# Side-chain replacements in a minibinder against phosphoglycolate phosphatase

Our target was phosphoglycolate phosphatase from Bacteroidales, possibly a single domain of it: MIKGIIFDYGGTLDSRGVHWSEVLWQGYQQACVPIDKATFRAAYVEGERALARERIILPQDDFHTLLLKKVAIEVSYLPEQPDATTRDRWVKEIAKYCDNAARSCINEALPVLEQLHERYPMMLVSNFYGNIDEVLRAYGIRHLFKGIIESAVVGVRKPNPTLFRLGVDALELPAEQVLVVGDSLRKDIEPAEQLGCPVLWLKGKGWTDEEDQQTHPHTITRITEVPEWTDRL

The starting design was a minibinder of 74 residues: SQEEAFRFALSFVKRFFGSDDNIEEFSDFFDSDEETLHFLKHLLEFAENNSKVSEEDIEFLRDVISRYEEYAKQ

The site centred on target residues I148 to V156, a largely hydrophobic stretch running from a strand through a short helix into a loop. Beside it lay a target helix carrying T162, R165, L166, D169 and A170. The binder laid its first helix across both, reached T162 with its second, and set its third against the target's V154 and neighbours. Every structure and binding outcome I describe was computed, and none was measured.

Each mutant was compared with the parent sequence, meaning the best design up to that point.

1. The first mutant combined S1N and Q2E. The binder's S1 had only grazed target D133 and R142, while Q2 had rested against target V153 and hydrogen-bonded to the backbone of G130. With these replacements, the binder was expected to bind less tightly, and the parent stayed. No reliable bound structure emerged. Glutamate cannot donate a hydrogen bond as glutamine can, which may have mattered, though S1N could share the blame.

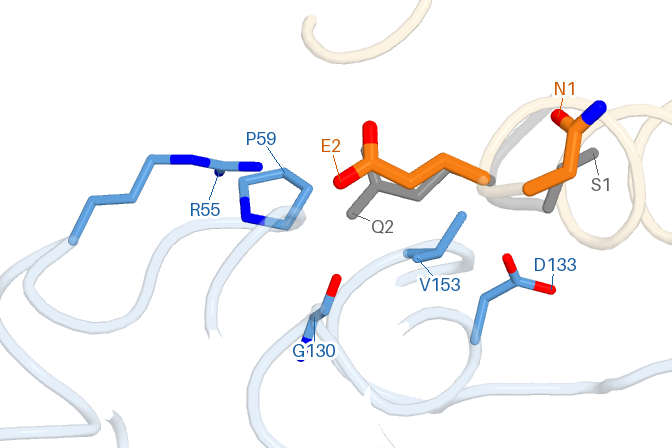
Q2E and S1N near target G130, D133 and V153, with old side chains in gray, new ones in orange and target residues in blue. Here and below, any dashes link polar atoms that lie close in one sampled model; some don't hold up in repeat predictions, and the text doesn't count them.

2. Next came Q2R with F29Q. Binder Q2 had touched target G130 and V153, and F29, in the second helix, had bonded through its backbone to target T162. If I had to sum up the prediction in a word, it would be worse. The mutant could not be placed with confidence. A backbone bond needs no particular side chain, so the old contacts offered little explanation at position 29.

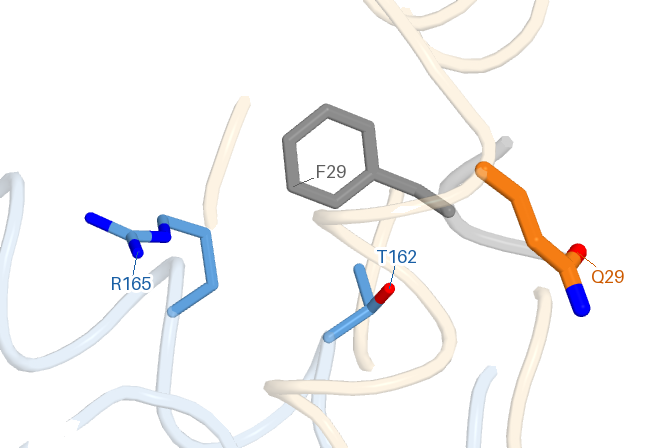
F29Q, overlaid on the parent's pose, beside target T162 and R165.

3. H42E changed the binder's third helix, where histidine had hydrogen-bonded to the backbone of target A152 and V153 and lain against V154 and G155. For this mutant, the predicted strength of binding shrank. Its position on the target was uncertain, but I would infer that a carboxylate made a poor partner for backbone carbonyls, which need a donor.

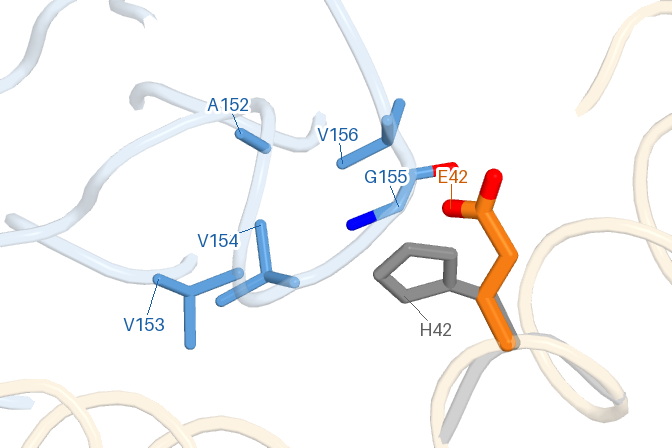
H42E, overlaid on the parent's pose, with target residues A152 to V156.

4. F8E was paired with H42D. F8, in the binder's first helix, had nestled against target M123, I149 and A170, while H42 had met target A152 to G155. After both replacements, the complex was predicted to form less readily. There was no trustworthy pose to inspect. Burying a charge among hydrophobic residues is generally costly, as is facing one toward carbonyls, so either change could have been responsible.

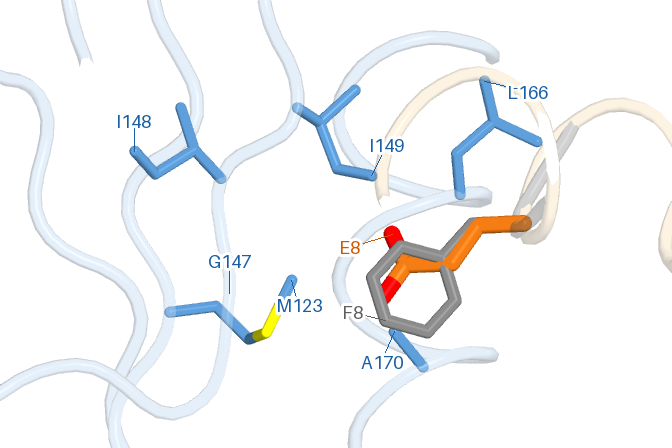
F8E, overlaid on the parent's pose, among target M123, I149, L166 and A170.

5. H42L and L43W altered neighbours in the third helix. Both had touched target V154, with H42 also bonding to the nearby target backbone. This binder was expected to hold on less tightly, and its placement was unresolved. Leucine's side chain cannot make histidine's hydrogen bonds, and tryptophan may have been too bulky, but the effects were not separated.

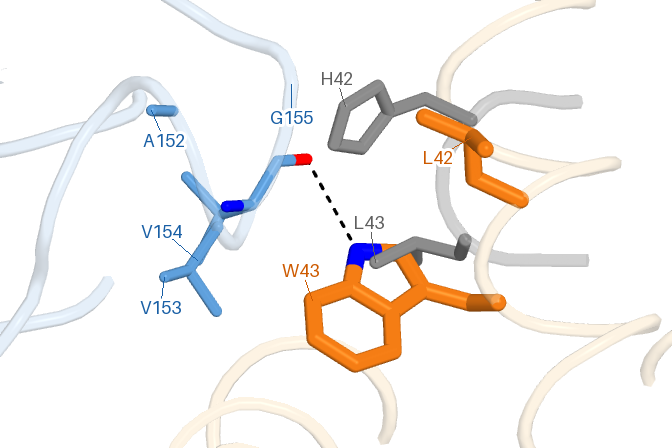
H42L and L43W beside target A152, V153, V154 and G155.

6. Q2L came with H42E, replacing the binder side chains that had bonded to the target backbone at G130 and at A152 and V153, respectively. In a word, the computed outcome was worse, so the starting design remained the parent sequence. No dependable complex was found. H42E had already fared poorly alone, and leucine at position 2 evidently did not rescue it.

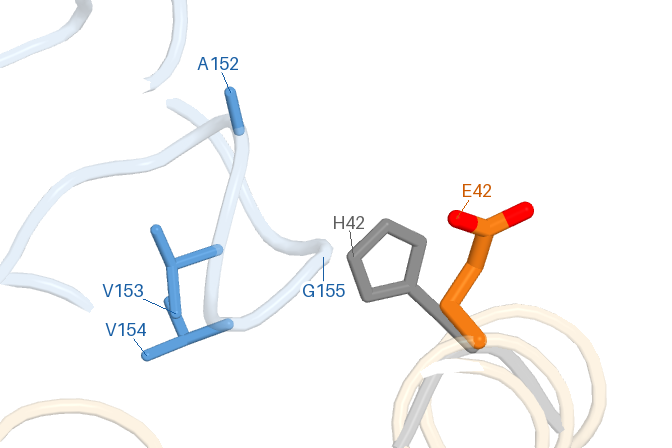
H42E, overlaid on the parent's pose, facing target residues A152 to G155.

7. Q2M and F29N replaced the glutamine beside target G130 and V153 and the phenylalanine whose backbone met target T162. The predicted strength of binding grew, and this mutant became the parent sequence. M2 gave up the G130 bond but lay against target P59 and V153, while N29 kept the backbone bond and added a hydrogen bond to target R165. Elsewhere, binder F30 took over from F12 against T162, and binder H38 bonded to the backbone of target G155. Either the new packing or the new polar contacts might explain the gain.

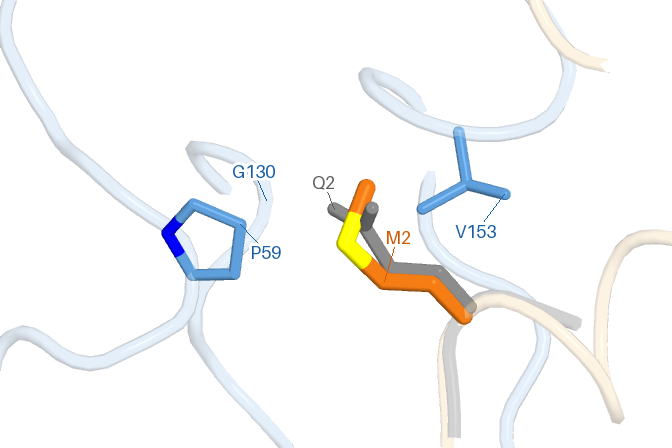
Q2M with target P59, G130 and V153.

8. S11E was combined with H42S. S11, in the first helix, had made no consistent contact with the target, whereas H42 had engaged target A152 to G155. With these changes, the complex was predicted to form far less readily, and neither was kept. No convincing pose resulted. Serine was probably too short to stand in for histidine, and E11 may have been repelled by the target's acidic E172.

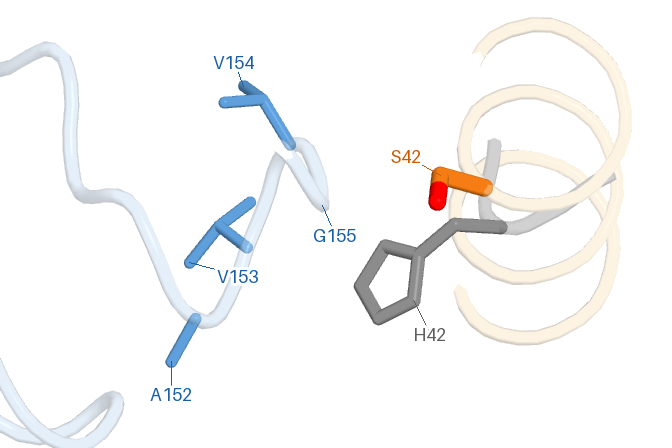
H42S, overlaid on the parent's pose, near target residues A152 to G155.

9. A5Q lengthened a small side chain in the first helix that had touched only target V153. With A5Q, the binder was expected to bind far more tightly, giving us a new parent sequence. Glutamine reached target I148 and I149 as well as V153, and hydrogen-bonded to both the backbone and the side chain of target E150. Binder F12 regained target T162, while S1, A9 and F30 lost contacts. The likely explanation was that glutamine filled space alanine had left open, with its amide finding partners on the target's strand.

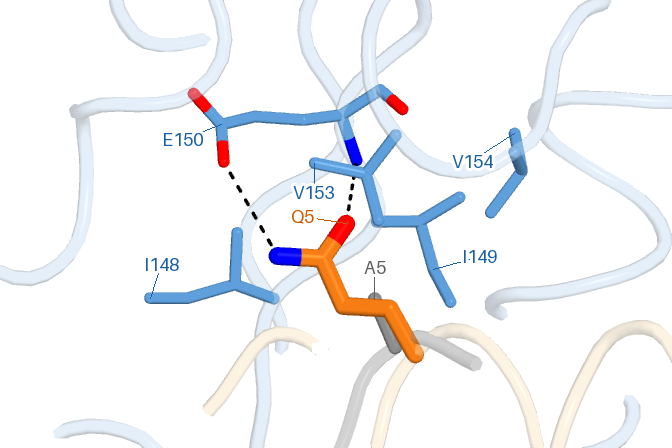
A5Q alongside target I148, I149, E150 and V153.

10. E4N and Q5Y followed. In this parent, E4 had only brushed target R142, K146 and G147, while Q5 had fitted against the strand and bonded to target E150. My summary of the prediction would be far worse, and the parent stood. The bound arrangement was uncertain. I suspect that a rigid tyrosine ring could not reproduce glutamine's fit, although losing the charge at position 4 may also have hurt.

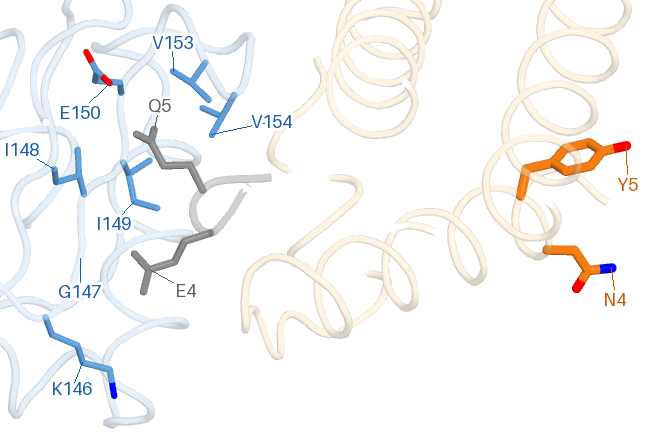
Q5Y and E4N, overlaid on the parent's pose, with target K146 to E150, V153 and V154.

11. M2Q was joined by S11K. Binder M2 had rested on target P59 and V153, and S11 had lacked a steady partner. For this mutant, the modelled strength of binding grew, and both replacements were carried forward. Q2 kept that packing and recovered the bond to the target's G130 backbone, K11 formed a salt bridge with target E172, and the backbone of binder S1 bonded to target D133. Both replacements plausibly helped, but neither was tested alone.

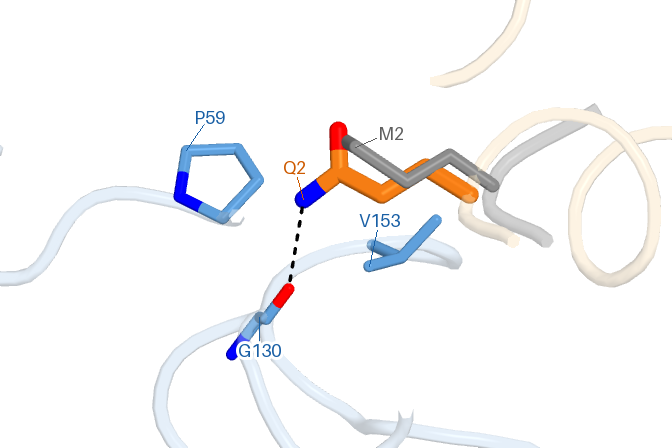
M2Q next to target P59, G130 and V153.

12. S1D and Q5A changed the binder's first residue, whose backbone had bonded to target D133, and the glutamine that had engaged target I148 to E150 and V153. The resulting complex was predicted to form far less readily, so the parent was retained. D1 kept the backbone bond, but A5 touched only V153, and binder R15 sat close to the like-charged target R165. Given the earlier effect of A5Q alone, losing the strand contacts was probably the main cost.

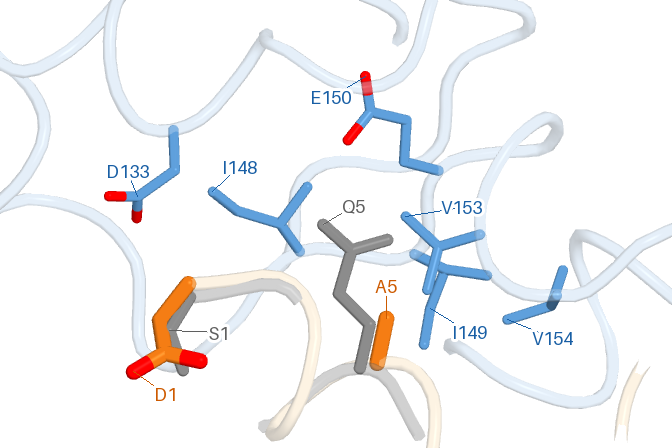
Q5A and S1D with target D133, I148, I149, E150 and V153.

13. E4R came with F39N. Binder E4 had formed a salt bridge with target R142 in this parent, and F39, in the third helix, had covered target V154 and V156. This binder was expected to bind far less tightly and was set aside. R4 merely skimmed target K146, N39 hydrogen-bonded to the backbone of target V154 and G155, and binder K11 lost its salt bridge. Apparently the new hydrogen bonds could not repay the combined loss of hydrophobic packing and charge pairing.

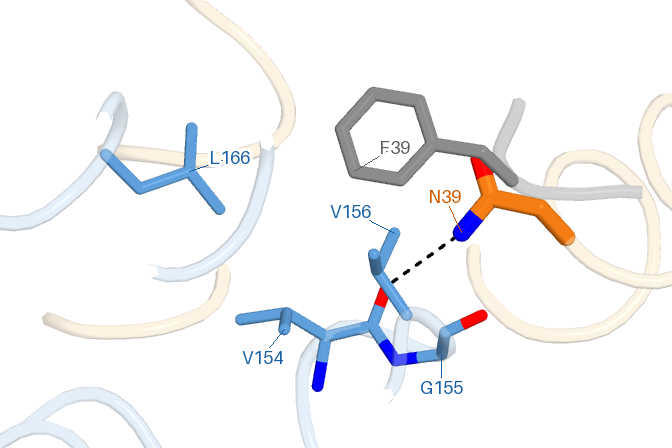
F39N near target V154, G155, V156 and L166.

14. E3L and F8Y both lay in the first helix. E3 had made no lasting target contact, and F8 had sat against target M123, I149 and A170. In a word, the prediction was better, and this became the parent sequence. L3 still had no steady partner, Y8 kept I149 and A170 but not M123, and binder S1 lost its bond to target D133. These contacts did not explain the improvement.

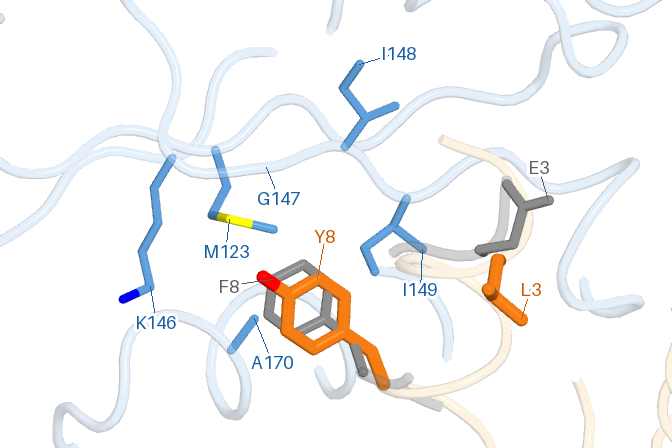
F8Y and E3L with target M123, I148, I149 and A170.

15. Q2A shortened the glutamine that had leaned on target P59 and V153 and bonded to the backbone of G130. For the Q2A mutant, the predicted strength of binding shrank, and glutamine stayed. Alanine scarcely reached V153, suggesting that this position needed a longer side chain.

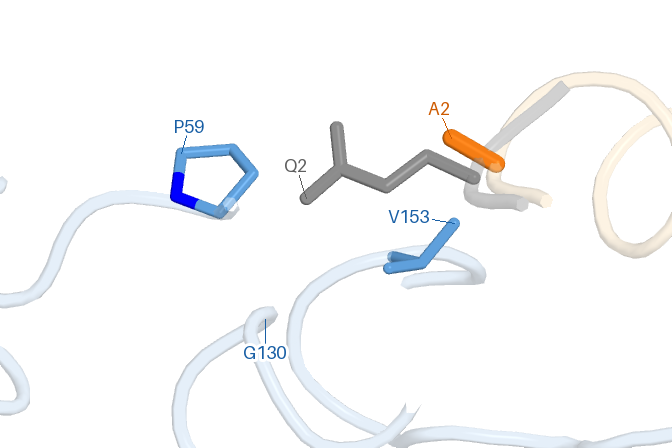
Q2A beside target P59, G130 and V153.

The best design overall was mutant 14, which carried E3L, A5Q, F8Y, S11K and F29N and was predicted to bind far better than the start: SQLEQFRYALKFVKRFFGSDDNIEEFSDNFDSDEETLHFLKHLLEFAENNSKVSEEDIEFLRDVISRYEEYAKQ

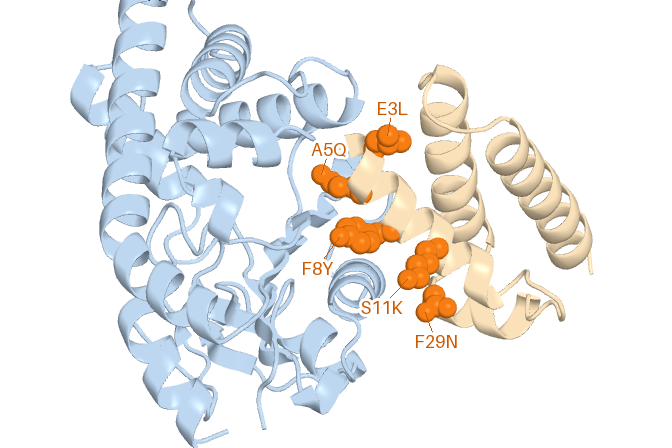
The whole final complex, with the target in pale blue, the binder in pale orange and side chains that differ from the start as orange spheres.

So what did this target want from a binder? Most clearly, the predictions favored glutamine at binder position 5, packed along the target's strand and hydrogen-bonded to E150. They also favored histidine at 42, bonded to the target backbone at A152 and V153, since every mutant that replaced it fared worse. Position 2 suited a long, uncharged side chain, glutamine or methionine, reaching target P59 and V153.

The confidently modelled final interface also had an aromatic ring at binder position 8 against target I149 and A170, and F12 against target T162, R165 and L166. The binder's A9, F39 and L43 gathered around target V154. Among the polar contacts, binder E4 paired with target R142, R15 with target D169, and E35 with target N160. N29 and K11 each arrived in an improved double mutant, but their side-chain bonds were absent from the final model, so their value was less certain.

The predictions argued against alanine at binder positions 2 and 5 and an acidic residue at 42. More tentatively, because these came in pairs, they disfavored a charge at 2, glutamate at 8, tyrosine at 5, tryptophan at 43, losing the acid at 4, and trading the ring at 39 for a small polar side chain.